# Nanobody edits against an Asgard ester cyclase

The target was an ester cyclase from the Asgard group of archaea; the sequence used may be one domain of the protein.

Target sequence: MTNKKYQDLVREMYIAFNNRDWDGWTKYFDDKTIDYVPSLKEPLIGRKIIRENNKEFVKAIPNVKSEMTNIFGQDNWVCAQGIVTVTYVATKKSFRVPVCMIVKFEGDTVREIHEYFDQLSFQT

Starting nanobody (VHH, 118 residues): QVQLQESGGGLVQAGGSLRLSCAASGTLLLVDKEGWYRQAPGKEREFVATIRADGSINYADSVKGRFTISRDNAKNTVYLQMNSLKPEDTAVYYCAVADVFGGRRPYWGQGTQVTVSS

Predicted starting complex, target first:
Amino acid sequence: MTNKKYQDLVREMYIAFNNRDWDGWTKYFDDKTIDYVPSLKEPLIGRKIIRENNKEFVKAIPNVKSEMTNIFGQDNWVCAQGIVTVTYVATKKSFRVPVCMIVKFEGDTVREIHEYFDQLSFQT
Amino acid sequence: QVQLQESGGGLVQAGGSLRLSCAASGTLLLVDKEGWYRQAPGKEREFVATIRADGSINYADSVKGRFTISRDNAKNTVYLQMNSLKPEDTAVYYCAVADVFGGRRPYWGQGTQVTVSS
């Protein structure tokens, strides 16, 4: 599979995210897929766990949107840069958060996801 | 580092009231869930009450109607009003806070002792 095709799969994930389509977000995941999130001591492992975490995650930020601003890759790795816009339900404050998502593929499967963002973006 | 500081514990006679407070300091992101748990000597820590960012509240059956959880977002403080206290409520009470990005793993306070005498 070409890296261009891997990039297209990551674009599909972004669309699914914005539509709250967690089955679509995890379409290429399996029970060994690992999601590394900056604030988590232990990563999320497996399609089912990741899907349920996303359902809970959006309860506090129901208006979350992700806009991809750049995408590139090499071999079986894709890097997607973007801006996540959130409105926190408890205070109605809005935030624009630069994010980076690095995806490692193994065949047609997402093997690893590495998420990066500055948590200080939520302090204002 | 998030730091949680409980206060308001103490000794009270059965039927009395106490109000616990949990103040959060340090770098708090977006709070998803805040709660109170308690642990009596020789027992496992048990759920008491939670409040979520959307305002939804849950209580353990043993405290419904007697305990009230509330939050002051401006002060980053969670309260537990405990009325009609029973000797069975004697425990160390712990505050817990989970943020949206913490994967449901809460930060814990050090606990405050509540002792209800008969």
């Amino acid at each position: 599979m070409t890296n261009k095709k891997y990039q297209d799969l990551v674009r599909e994930m972004y669309i699914a995210f914005n539509n709250r389509d967690w089955d679509g977000w995890t379409k290429y995941f399996d029970d060994k897929t690992i999601d590394y999130v900056p604030s988590l001591k232990e990563p999320l492992i497996g399609r089912k766990i990741i899907r349920e975490n996303n359902k809970e995650f959006v309860k506090a930020i129901p208006n979350v949107k992700s806009e991809m601003t750049n995408i590139f890759g090499q071999d079986n790795w894709v890097c997607a840069q973007g801006i996540v816009t959130v409105t926190y339900v408890a205070t109605k404050k809005s935030f624009r958060v630069p994010v980076c998502m690095i995806v490692k593929f193994e065949g047609d499967t997402v093997r690893e996801i590495h998420e990066y963002f500055d948590q200080l973006s939520f302090q204002t | 580092q998030v730091q949680l500081q409980e206060s308001g514990g103490g000794l009270v006679q059965a039927g009395g009231s106490l109000r616990l407070s949990c103040a959060a300091s340090g770098t708090l992101l977006l709070v998803d869930k805040e709660g109170w748990y308690r642990q009596a000597p020789g027992k496992e820590r048990e759920f008491v009450a939670t409040i979520r960012a959307d305002g939804s509240i849950n209580y353990a059956d043993s405290v419904k109607g007697r305990f009230t959880i509330s939050r002051d977002n401006a002060k980053n403080t969670v309260y537990l009003q405990m009325n009609s206290l029973k000797p069975e409520d004697t425990a160390v009470y712990y505050c817990a806070v989970a943020d949206v990005f913490g994967g449901r793993r809460p930060y814990w306070g050090q606990g405050t002792q509540v002792t209800v005498s008969s």

The site spanned helical residues between I49 and A60, loop residues between V37 and I45, a stretch around Y88 and F95, and the C-terminal region from F117 to Q123. Numbering is sequential along each chain and follows no antibody scheme.

All structures and binding effects here were computed, and none was measured. Each variant was made from the best design so far, called the parent, and compared with it. The starting nanobody could not be placed reliably on the target.

## Variant 1: F101->Y and G102->A

Together, the CDR3 edits F101->Y and G102->A were disfavored by the calculation. They added a hydroxyl to the ring and a methyl to a flexible backbone position. The binder's placement remained uncertain, and neither edit could be singled out.

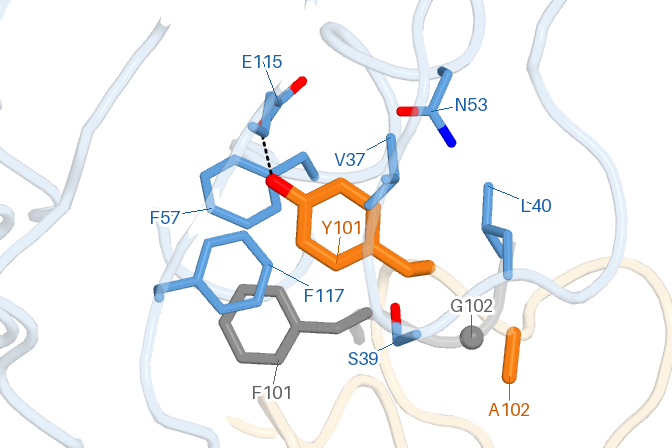
F101->Y and G102->A (old side chains gray, new orange), with target residues in blue, including S39, N53, F57 and F117. Dashes in these pictures mark polar contacts in a single prediction; the text counts only contacts that most of the models share.

## Variant 2: F101->Y

On its own, F101->Y was also predicted to be damaging. The hydroxyl was thus enough to set the design back, though without a dependable pose no contact could explain why.

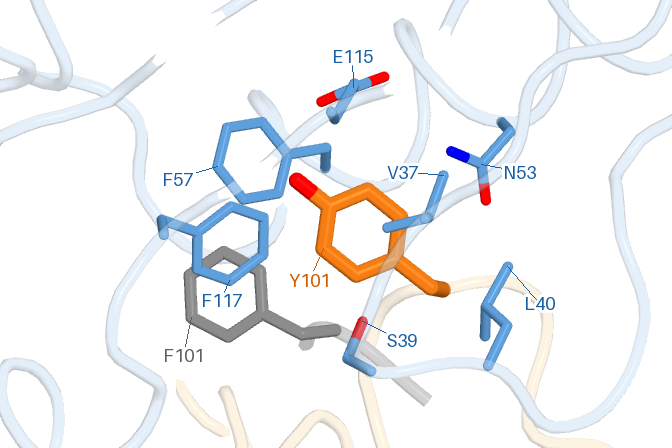
F101->Y with target residues including L40, N53, F57 and F117.

## Variant 3: L30->I

The calculation disfavored L30->I in CDR1. Isoleucine kept the size and hydrophobicity of leucine but branched closer to the backbone. Neither design had a reliable position on the target.

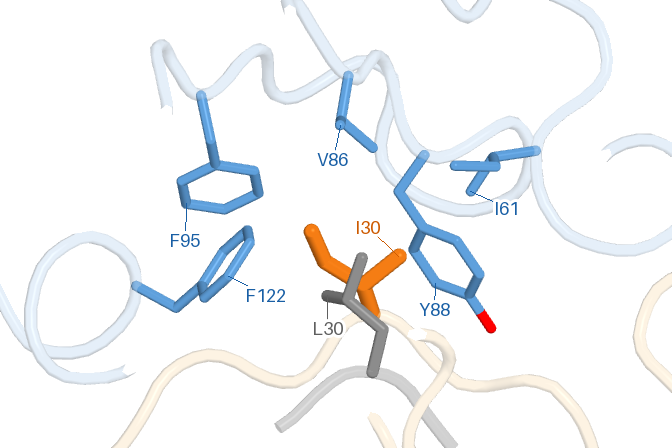
L30->I with target I61, V86, Y88, F95 and F122.

## Variant 4: L30->F and F101->W

Pairing L30->F with F101->W was predicted to be damaging. Both edits enlarged hydrophobic side chains, but the binder still did not settle into a pose, and their effects could not be separated.

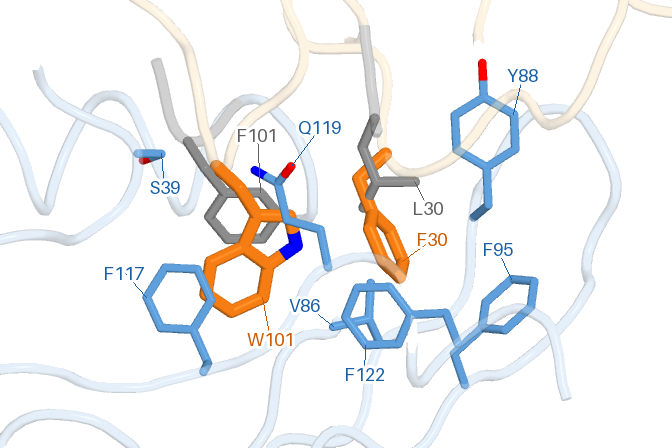
L30->F and F101->W with target residues including Y88, F95, F117 and F122.

## Variant 5: L30->F

Taken alone, L30->F was disfavored by the calculation. Leucine had now fared better than both its isomer and an aromatic ring, which suggested a preference for its shape, although there were no trustworthy contacts to confirm this.

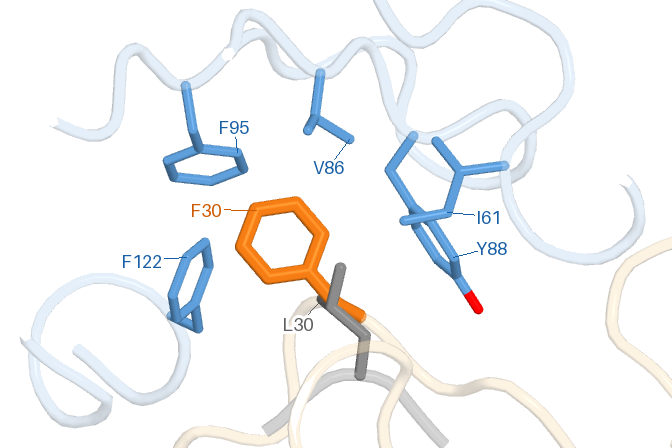
L30->F with target I61, V86, Y88, F95 and F122.

## Variant 6: A53->F

In CDR2, A53->F was predicted to be damaging. Replacing a methyl with a bulky aromatic group left the binding mode unresolved. The starting design remained the parent.

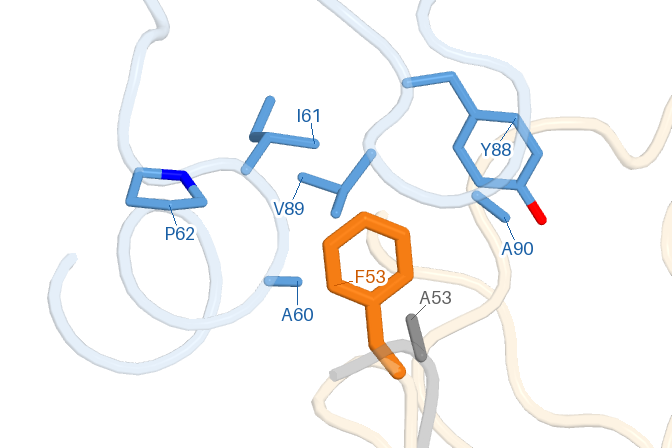
A53->F with target residues including A60, I61, Y88 and V89.

## Variant 7: R105->Y

The CDR3 edit R105->Y was favored by the calculation and was carried forward. The model now placed the binder well enough to describe an interface, yet Y105 itself had no consistent contact with the target. The benefit may have been indirect, perhaps through the shape or charge of the loop.

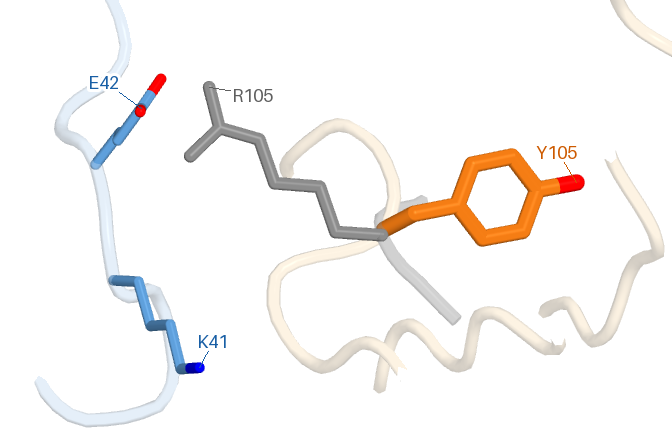
R105->Y with target K41 and E42.

## Variant 8: R52->S

R52->S in CDR2 was predicted to be damaging. In the parent, binder R52 formed a salt bridge with target E56, while lying near the like charge of target K59. With serine, the pose became uncertain again. The short side chain probably could not reach this helix, and relief from K59 did not make up for it.

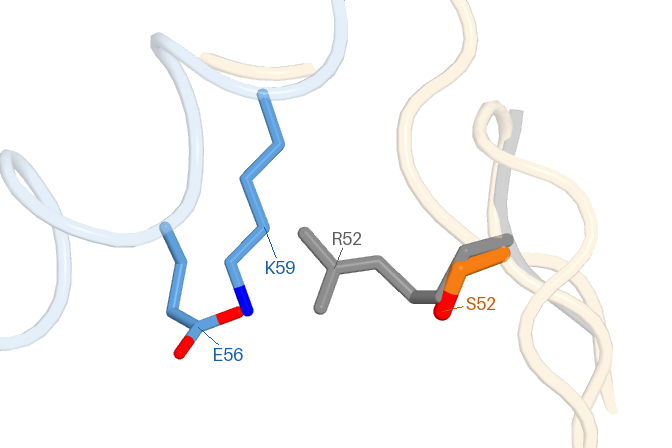
R52->S, laid onto the parent's pose, with target E56 and K59.

## Variant 9: R104->I

R104->I in CDR3 was predicted to be advantageous and gave the next parent. The arginine had no lasting target contact, whereas isoleucine rested against target L44 and N53. Binder Y105 now also reached L44, and binder L29 met target F117 and F122, while contacts from binder F101 to F117 and binder P106 to target L40 were lost. A compact hydrophobic side chain appeared to suit the surface around L44 better than a long, charged one.

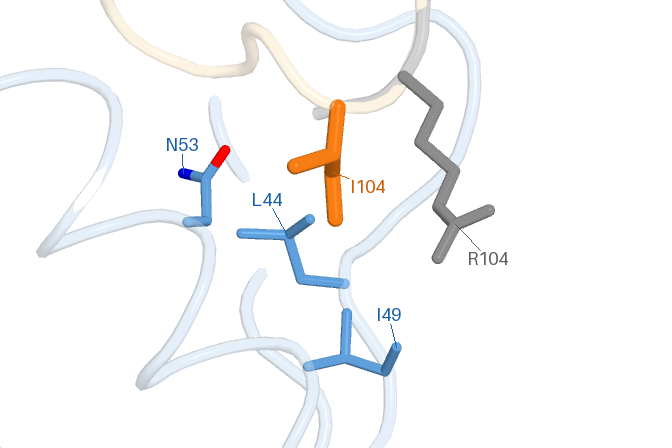
R104->I with target L44, I49 and N53.

## Variant 10: D54->N

The CDR2 edit D54->N was predicted to be tolerated, with no clear change, and was not kept. Aspartate only grazed target V89, and asparagine brushed V89 and K59. New contacts from binder V100 to target Y88 and binder Y107 to target K41 brought no net benefit. The charge at position 54 seemed to matter little in this parent.

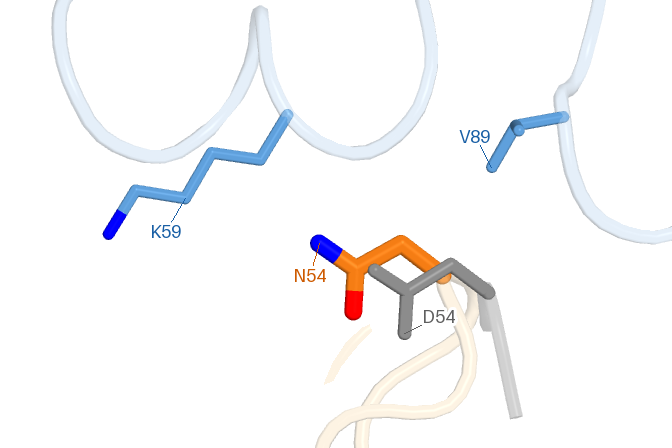
D54->N with target K59 and V89.

## Variant 11: Y105->F

Y105->F was disfavored by the calculation. Tyrosine had lain against target L44, but phenylalanine held no stable contact. Binder I104 also left L44, and binder L29 lost target S39 and F117, although binder F101 regained F117. No hydrogen bond from the tyrosine hydroxyl to the target was seen, so it may have helped by positioning the loop.

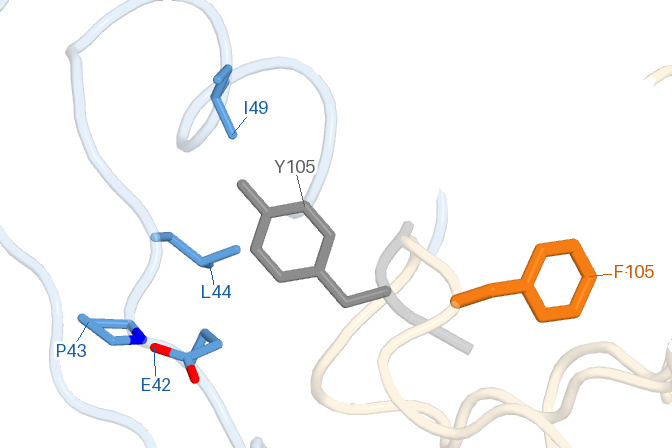
Y105->F with target E42, P43, L44 and I49.

## Variant 12: G103->S

The calculation favored G103->S in CDR3, and this variant became the parent. Glycine and serine made the same backbone hydrogen bond to target N53, so the contacts did not explain the gain. Serine may have restrained the backbone in a useful conformation.

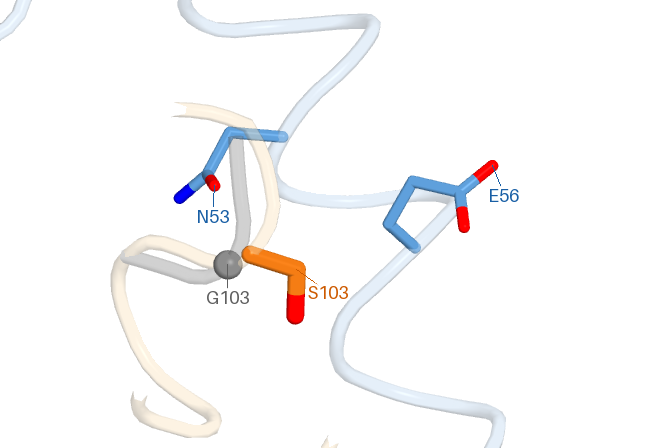
G103->S with target N53 and E56.

## Variant 13: R52->W

R52->W was predicted to be tolerated, leaving the design about level with the parent, which was retained. The salt bridge to target E56 and the repulsion from K59 gave way to glancing contacts with both. Binder S103 gained contact with E56, and binder D54 with target V89. However, binder D32 and V100 lost target A60, binder D99 lost its hydrogen bond to target S39, and D32 now lay near the like charge of E56.

Since tryptophan could stand in for arginine where serine could not, reach and bulk probably mattered more here than positive charge.

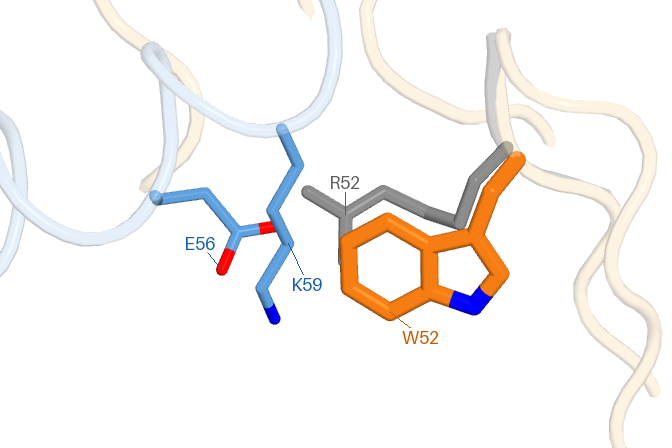
R52->W with target E56 and K59.

## Variant 14: I104->H

I104->H was predicted to be damaging. Isoleucine had fitted against target L44 and N53, whereas histidine made only marginal contact with target I49, and binder L29 lost target F117. Like the earlier arginine, the polar ring seemed a poor match for this largely aliphatic patch.

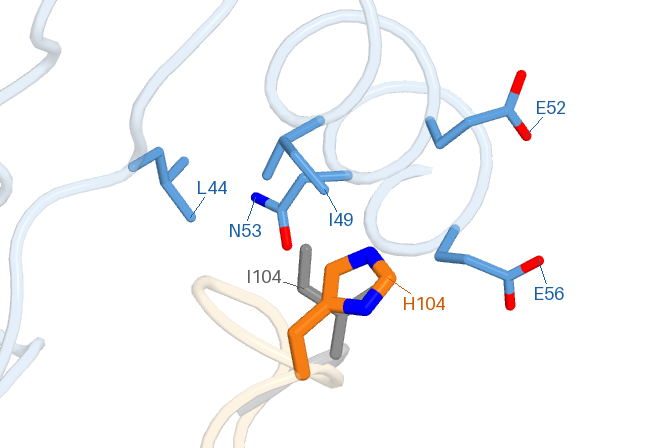
I104->H with target residues including L44, I49 and N53.

## Variant 15: D32->N and R52->W

Combining D32->N in CDR1 with R52->W was favored by the calculation, and both edits were carried forward. Binder N32 kept the aspartate's contact with target A60 and added a hydrogen bond to the backbone of target E56. Binder W52 lay against E56 and K59, replacing the arginine's charge interactions. Binder K33 now formed a salt bridge with E56, while binder S103 touched and hydrogen-bonded to it. The links from binder D99 to target S39 and binder V100 to A60 were again lost.

Because R52->W alone had been neutral on the same parent, D32->N made the difference in the presence of tryptophan. The amide probably helped by removing a negative charge near E56 and supplying a hydrogen-bond donor. D32->N was not tried alone, so whether it needed W52 remained unknown.

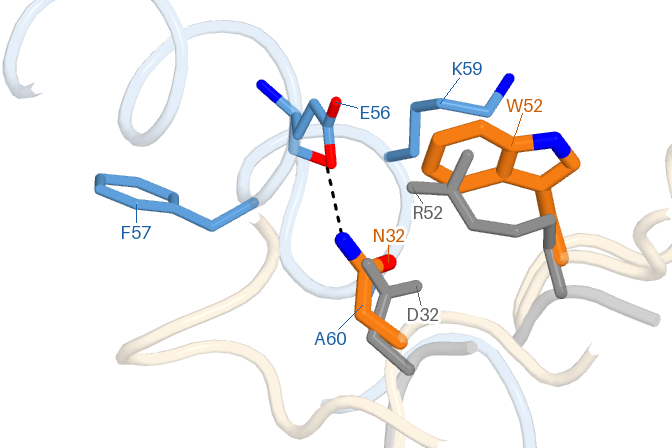
D32->N and R52->W with target E56, F57, K59 and A60.

## Variant 16: S103->R

S103->R was strongly disfavored by the calculation. Arginine kept the backbone hydrogen bond to target N53 and lay along target E52 and N53, but lost serine's hydrogen bond and close fit to E56. Binder V100 also left target I61, binder F101 lost its backbone hydrogen bond to N53, and binder I104 left target L44. Despite the nearby glutamates, no salt bridge replaced these contacts. The long side chain probably displaced the loop from a space suited to small residues.

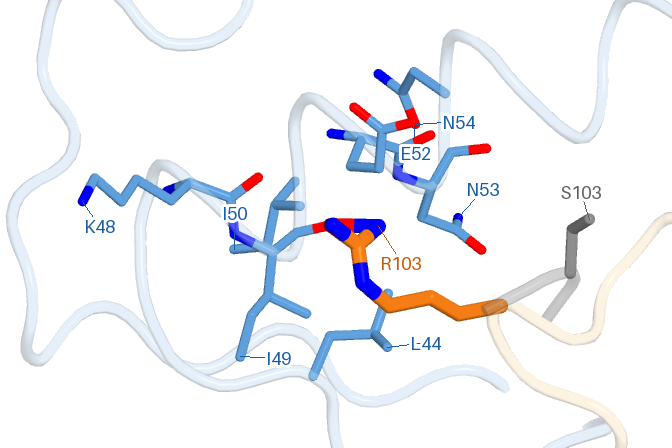
S103->R with target residues including L44, I49, E52 and N53.

## Variant 17: V31->G

The CDR1 edit V31->G was predicted to be severely damaging. Valine had made a backbone hydrogen bond to target Y88, and with glycine the binder could no longer be placed with confidence. Glycine retains the backbone atoms for that bond, so the branched side chain may have been needed to hold CDR1 in shape.

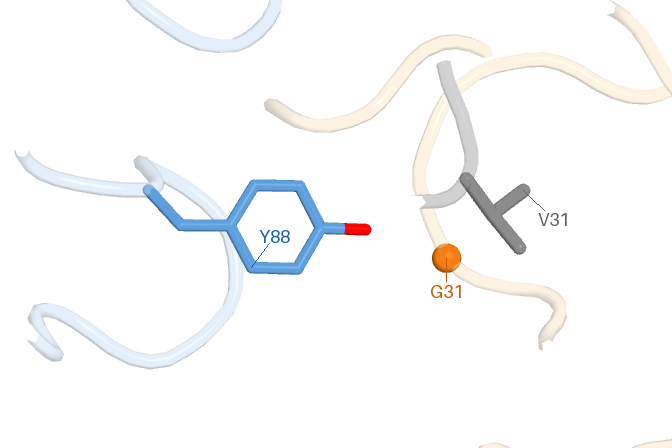
V31->G, laid onto the parent's pose, with target Y88.

## The resulting design

The best design was variant 15, carrying D32->N, R52->W, G103->S, R104->I and R105->Y. The calculation favored it by a wide margin over the start, and its predicted interface was moderately confident.

Final sequence: QVQLQESGGGLVQAGGSLRLSCAASGTLLLVNKEGWYRQAPGKEREFVATIWADGSINYADSVKGRFTISRDNAKNTVYLQMNSLKPEDTAVYYCAVADVFGSIYPYWGQGTQVTVSS

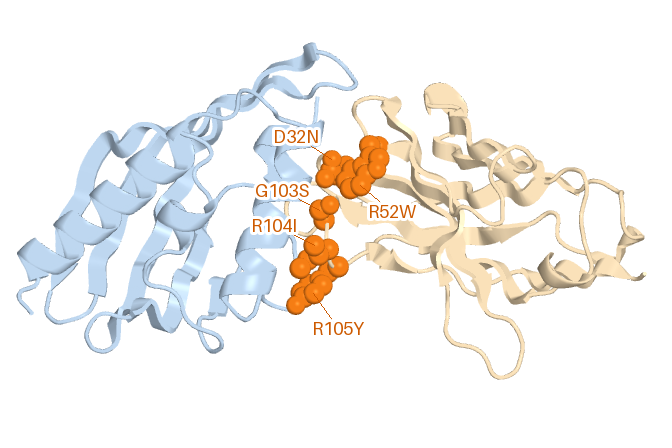
The final complex, with the target pale blue, the binder pale orange and side chains that differ from the start as orange spheres.

## What the predictions favor against this target

The modelled interface centered on the target helix bearing N53, E56 and K59. Around E56, the predictions favored a neutral amide at binder position 32 together with tryptophan at 52, and small, polar serine at 103. Binder K33 supplied the countercharge. Target N53 hydrogen-bonded to the backbone of binder F101, S103 and I104. Target K59 formed a salt bridge with binder D54 and a hydrogen bond with binder S56, though the charge at 54 had been dispensable in an earlier parent.

Hydrophobic contacts flanked this center. The patch at target L44 and I49 favored aliphatic isoleucine at binder 104, with tyrosine beside it at 105. Binder L30 sat against target Y88, F95 and F122, next to V31 and its backbone bond to Y88. Binder L29 and F101 also met F122, V100 covered target F57 and I61, and A53 touched target A60.

The predictions argued most strongly against glycine at binder 31 and arginine at 103. They also disfavored serine at 52, arginine or histidine at 104, and arginine or phenylalanine at 105, and preferred to avoid aspartate at 32 when 52 was tryptophan. The evidence for keeping L30, A53 and F101 was weaker, since their replacements were tried only before a reliable pose had emerged.